The surface that this antibody Fv covers on its target, a WGR domain-containing protein from Lysobacter maris, spans helix, strand and loop. It mixes acidic and aromatic side chains with a few arginines and prolines. All structures and binding effects described here are computed, not measured.

Target: MAPGKGEHFATRDIYIDYDFEEVTYRWDHRLRRIYVRFYGEIESPGAVPHDNRPFTDALRFGREITRGDYERGFPRG

Starting antibody: VH: EVQLQQSGPELVKPGASVKMSCKASGYTFTYRSMHWVKQKPGQGLEWIGYINPNSGNTKYNEKFKGKATLTSDKSSSTAYMELSSLTSEDSAVYYCARLTFESYWGQGTLVTVSA VL: DIVMTQSPATLSVTPGDRVSLSCRASQSIGSSLHWYRQKSHESPRLLIKYANELESGIPSRFSGSGSGSDFTLSINSVEPEDVGVYYCQNSSNLIITFGSGTKLEIK

Binder residues carry H: for the heavy chain or L: for the light chain, and unprefixed residues belong to the target. Numbering is sequential along each chain and follows no antibody scheme. Each variant is made from the parent sequence, meaning the best design so far.

What happens with S to K at position H:33 and F to Y at position H:101? The serine, in CDR-H1, hydrogen-bonds to E22, and the phenylalanine, in CDR-H3, rests against F38 and E41.

Result: The pair is predicted to strengthen binding, and both replacements enter the parent sequence. H:K33 forms salt bridges with D19 and E22 and hydrogen-bonds to the D19 backbone, while H:Y101 keeps the F38 contact. A long, positive side chain plausibly suits the two acids, though its contribution is not isolated.

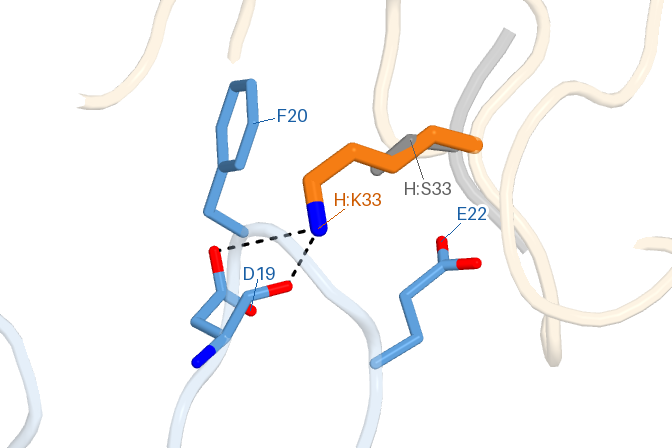
S to K at position H:33 near D19, F20 and E22, with the old side chain gray, the new one orange and target residues blue. These views use one predicted model apiece and draw its polar contacts as dashes; the description keeps to bonds found in a majority of the models.

What does R to N at position H:32 do? This arginine lies against E22 and Y39, forming a salt bridge with the first and a hydrogen bond with the backbone of the second.

Result: Predicted affinity is far lower, so the arginine stays. The variant cannot be placed reliably on the target, leaving its contacts unknown. Asparagine probably lacks the reach and charge that this acidic patch favors.

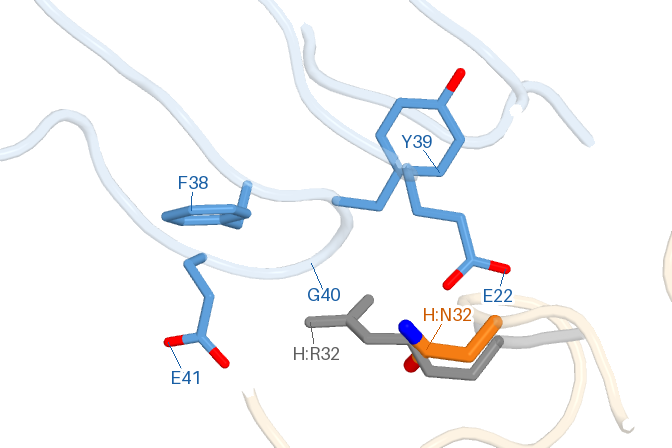
R to N at position H:32, overlaid on the parent's pose, with E22, Y39 and E41.

How does Y to N at position H:31 fare? The tyrosine leans on the loop residues G40 and P75.

Result: The modelled interaction is essentially unchanged, and the parent sequence stands. H:N31 still meets P75 but not G40, suggesting that the ring is dispensable here.

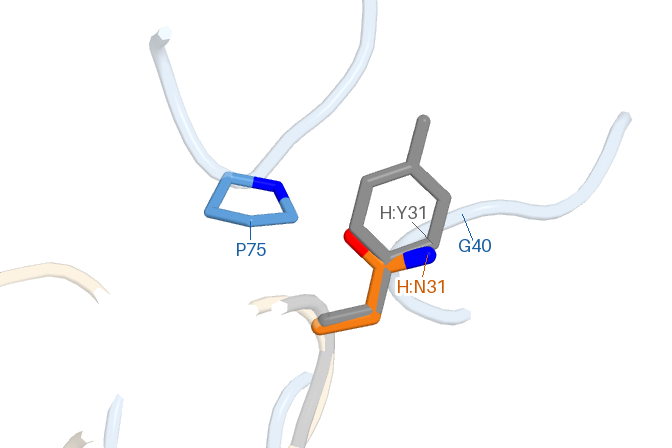
Y to N at position H:31, with G40 and P75.

What follows from S to D at position H:55 with S to A at position L:92? The first serine has no lasting target contact, and the second, in CDR-L3, only grazes D57.

Result: The predicted effect is positive, and both replacements are carried forward. H:D55 finds no steady partner, and L:A92 still just brushes D57. Elsewhere, H:T100 settles against E22 and L:Y50 against F38. The benefit may be indirect, since contacts at the replaced positions do not explain it.

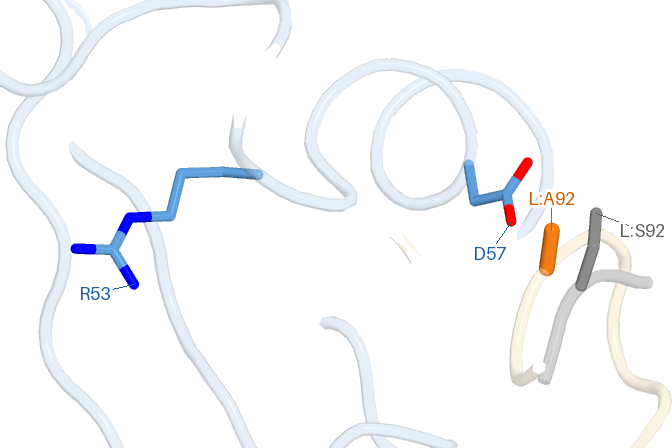
S to A at position L:92, with R53 and D57.

What if Y to N at position H:31 is paired with S to D at position L:28? The tyrosine now rests on P75, while the CDR-L1 serine has no stable contact with the target.

Result: The modelled interaction gets weaker, and neither replacement is kept. H:N31 retains P75 and L:D28 has no steady partner, but the antibody shifts and L:S91 loses its hydrogen bond to E21. Because H:N31 alone is neutral in an earlier parent, suspicion falls on the aspartate.

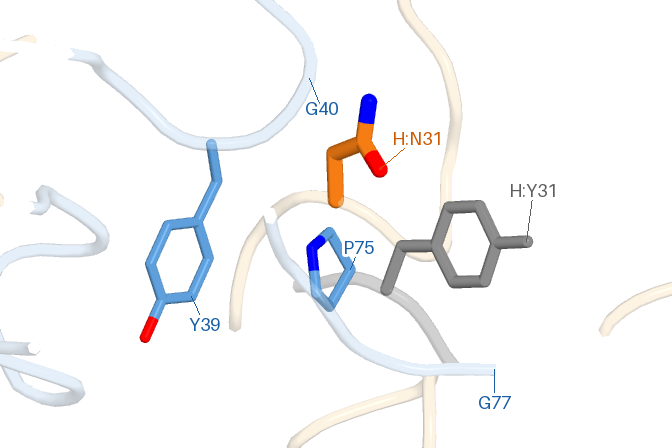
Y to N at position H:31, with Y39, G40, P75 and G77.

How do Y to F at position H:101 and Y to W at position L:50 act together? Both tyrosines touch F38, and L:Y50, in CDR-L2, also meets P54 and hydrogen-bonds to E21.

Result: This combination is predicted to weaken binding and is set aside. H:F101 contacts F38 and E41. L:W50 lies against E21 and P54, without the hydrogen bond or the F38 contact. Each replacement removes a hydroxyl near an acidic residue, so either could contribute.

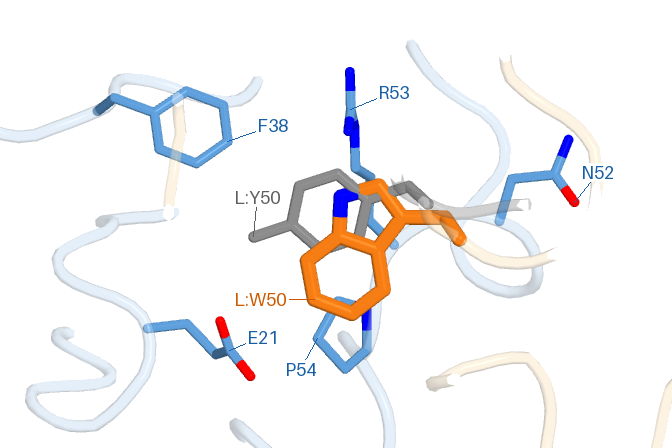
Y to W at position L:50, with E21, F38 and P54.

What comes of S to G at position L:32? This CDR-L1 serine makes only glancing contact with P54.

Result: Predicted affinity is higher, and L:G32 joins the parent sequence. Its own contact with P54 remains marginal. New hydrogen bonds link the L:S28 backbone to R53 and H:R32 to the P75 backbone, although L:Y50 loses its bond to E21. Glycine's small size and backbone freedom may let the loop settle more favorably.

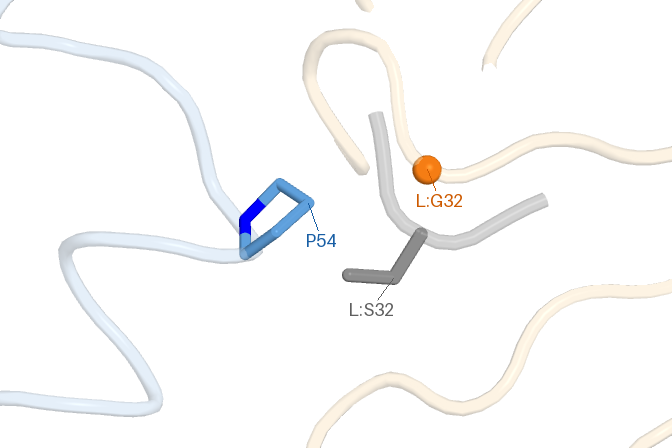
S to G at position L:32, with P54.

What is the effect of S to D at position L:28 plus N to I at position L:93? Both original residues hydrogen-bond through their backbones, L:S28 to R53 and L:N93 to D57.

Result: The modelled interaction gets much weaker, and the pair is dropped. In a shifted pose, L:D28 forms a salt bridge with R60 and L:I93 rests on F61. These contacts apparently fail to make up for the lost backbone bonds, though this variant cannot divide the blame.

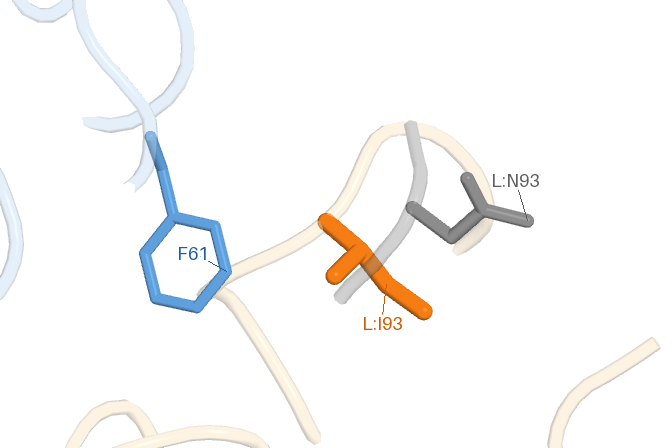
N to I at position L:93 beside F61, with the parent overlaid on the variant's pose.

Does N to S at position H:54 matter? The asparagine, in CDR-H2, just reaches G77.

Result: The predicted effect is neutral, so the parent sequence is retained. H:S54 has no persistent target contact, and there is probably little to lose at this edge.

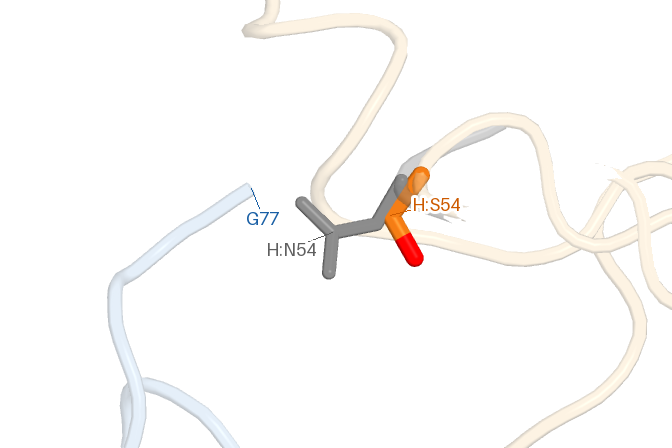
N to S at position H:54, with G77.

What about T to S at position H:100? This CDR-H3 threonine nestles against E21 and E22 and hydrogen-bonds to E22.

Result: The replacement is predicted to weaken binding greatly and is not adopted. H:S100 keeps the hydrogen bond and the E21 contact, but packing against E22 disappears and the antibody moves. Threonine's extra methyl group probably fills space and steadies the loop in a way that a hydroxyl alone cannot.

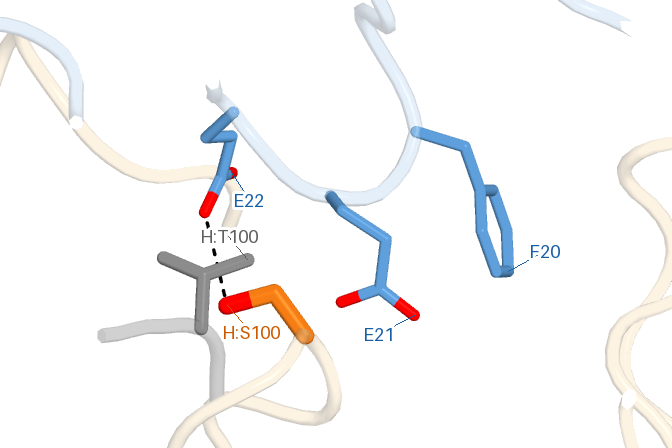
T to S at position H:100, with F20, E21 and E22.

What does S to D at position L:28 do by itself? The serine's backbone hydrogen-bonds to R53.

Result: The predicted effect is strongly negative, and the serine remains. L:D28 trades that bond for a salt bridge with R60, the pose changes, and H:R32 loses its bond to the P75 backbone. Aspartate here seems to favor a poorer overall placement, which a new charge pair does not offset.

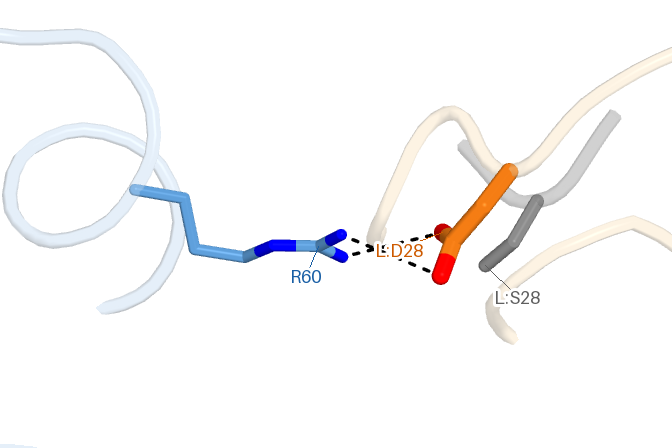
S to D at position L:28 beside R60, with the parent overlaid on the variant's pose.

How does T to S at position H:100 combine with L to F at position L:94? The threonine engages E21 and E22, while the CDR-L3 leucine sits among Y18, F20 and F61.

Result: Predicted affinity is much lower, and neither is retained. L:F94 meets the same aromatic residues, and H:S100 hydrogen-bonds to E22 and the E21 backbone, but the pose shifts much as it does with H:S100 alone. The serine could account for the loss, leaving the phenylalanine's effect unclear.

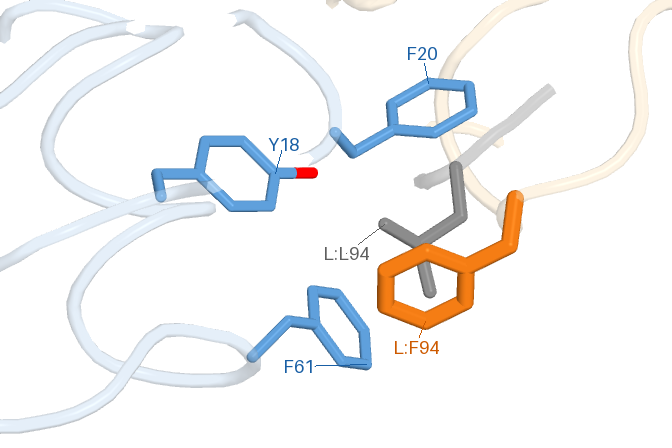
L to F at position L:94, with Y18, F20 and F61.

What happens when Y to N at position H:31 accompanies N to I at position L:93? The tyrosine now lies along P75 and R76, and the L:N93 backbone bonds to D57.

Result: Together they are predicted to weaken binding sharply, so both are discarded. H:N31 keeps only P75, while L:I93 skims F61 and loses the D57 bond. Given the earlier tolerance of H:N31, isoleucine is the likelier cause, perhaps because its branched side chain disturbs the loop, but it is not tested alone.

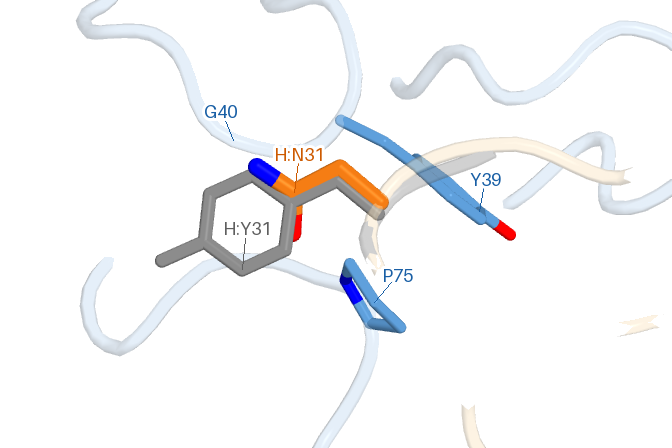
Y to N at position H:31 near Y39, G40 and P75, with the parent overlaid on the variant's pose.

Where do Q to E at position L:27 and Y to M at position L:50 lead? The glutamine lightly touches R53, and the tyrosine rests against F38.

Result: Predicted affinity stays about level, and the parent sequence is unchanged. L:E27 makes a salt bridge with R53, and L:M50 contacts P54 instead of F38. Both replacements may be harmless, or their effects may cancel.

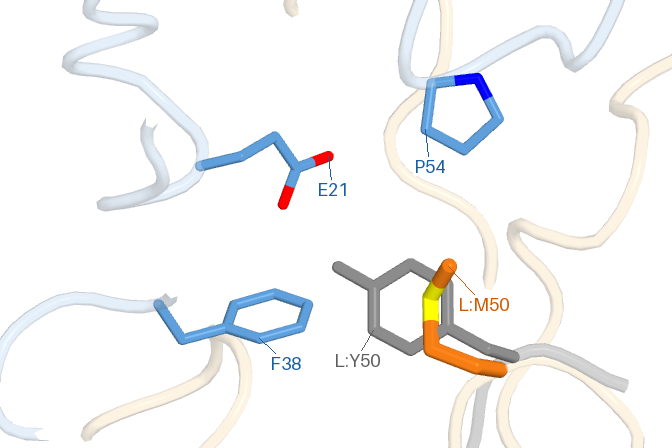
Y to M at position L:50, with E21, F38 and P54.

How does Y to H at position H:101 fare alongside S to D at position L:28? The tyrosine contacts F38 and E41, and the serine's backbone bonds to R53.

Result: The modelled interaction gets far weaker, and the variant is left behind. H:H101 keeps F38 and hydrogen-bonds to E41, while L:D28 scarcely reaches R53 in an altered pose. The aspartate's effect alone is probably enough to explain this.

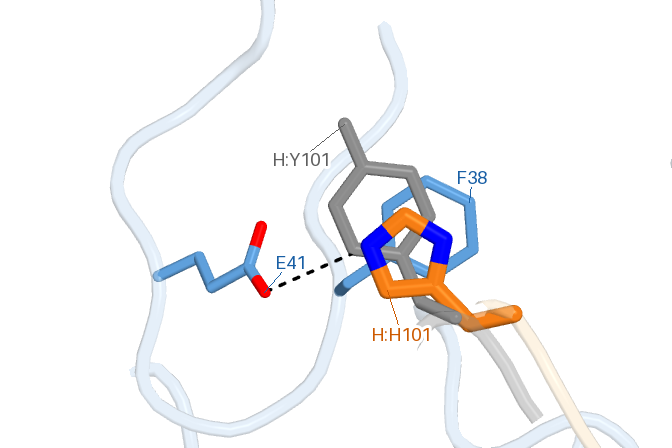
Y to H at position H:101, with F38 and E41.

And Y to H at position H:101 with Y to R at position H:31? H:Y101 lies against F38 and E41, and H:Y31 against P75 and R76.

Result: Little changes in predicted affinity, and the parent sequence stands. H:H101 again touches F38 and bonds to E41, while H:R31 rests on P75 and bonds to its backbone. Histidine appears acceptable in this pairing, perhaps because it too offers a ring with a polar group.

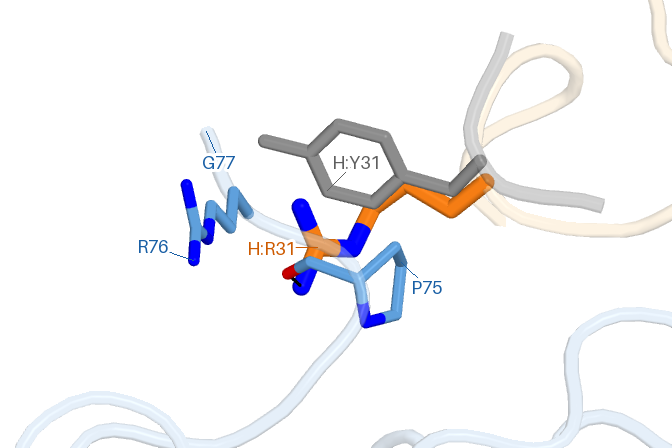
Y to R at position H:31, with P75, R76 and G77.

What does I to W at both positions L:95 and L:96 produce? In CDR-L3, L:I95 grazes F20 and L:I96 sits against it.

Result: The predicted effect is heavily negative, and both isoleucines stay. The tryptophans contact F20 in much the same way, but the antibody is displaced, and H:R32 loses its packing with Y39 and its bond to P75. The added bulk is probably too much for this space.

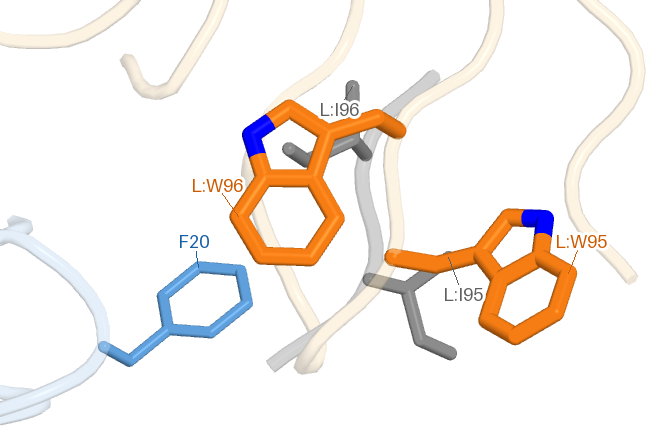
I to W at positions L:95 and L:96, with F20.

What results from Y to F at position H:101 with S to N at position L:31? The tyrosine touches F38 and E41, and the CDR-L1 serine hydrogen-bonds to N52.

Result: Predicted affinity is lower, and neither replacement is taken up. H:F101 preserves both contacts, whereas L:N31 exchanges the hydrogen bond for faint contacts with P49, D51, N52 and R53. That lost bond may matter, but so may the missing tyrosine hydroxyl.

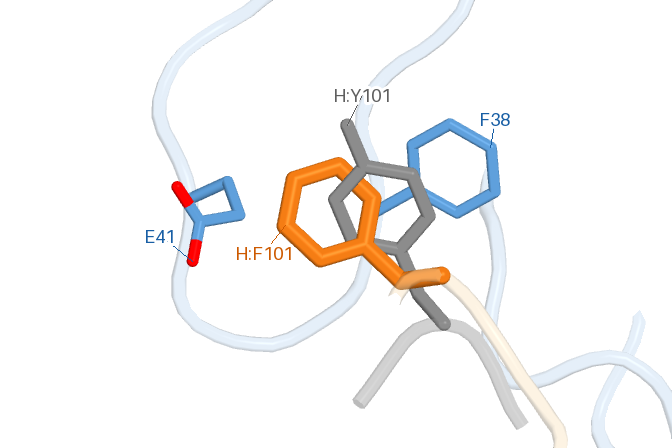
Y to F at position H:101, with F38 and E41.

The best design overall carries H:K33, H:D55, H:Y101, L:G32 and L:A92. Its interface is modelled with confidence, and its predicted affinity is far higher than that of the starting antibody.

Final antibody: VH: EVQLQQSGPELVKPGASVKMSCKASGYTFTYRKMHWVKQKPGQGLEWIGYINPNDGNTKYNEKFKGKATLTSDKSSSTAYMELSSLTSEDSAVYYCARLTYESYWGQGTLVTVSA VL: DIVMTQSPATLSVTPGDRVSLSCRASQSIGSGLHWYRQKSHESPRLLIKYANELESGIPSRFSGSGSGSDFTLSINSVEPEDVGVYYCQNSANLIITFGSGTKLEIK

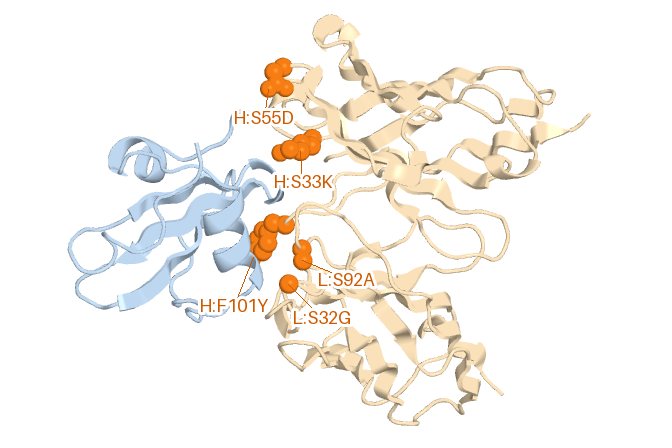
The whole final complex, with the target pale blue, the binder pale orange and side chains that differ from the start as orange spheres.

The predictions favor a binder that meets the target's acids with long, positive side chains and hydrogen-bond donors: arginine at H:32 beside E22 and Y39, lysine at H:33 bridging D19 and E22, and threonine at H:100 against E21 and E22. The aromatic patch of Y18, F20 and F61 is covered by leucine at L:94, with L:I96 and H:Y50 also against F20. A ring with a polar group at H:101 appears to suit F38 and E41.

Along N52, R53, P54 and D57, the predictions favor glycine at L:32 and compact neighbors, with the hydrogen bonds of L:S28, L:S31 and L:N93 intact. H:31 and H:54 look more permissive. The replacements to avoid are asparagine at H:32, serine at H:100, aspartate at L:28, paired tryptophans at L:95 and L:96, and probably isoleucine at L:93.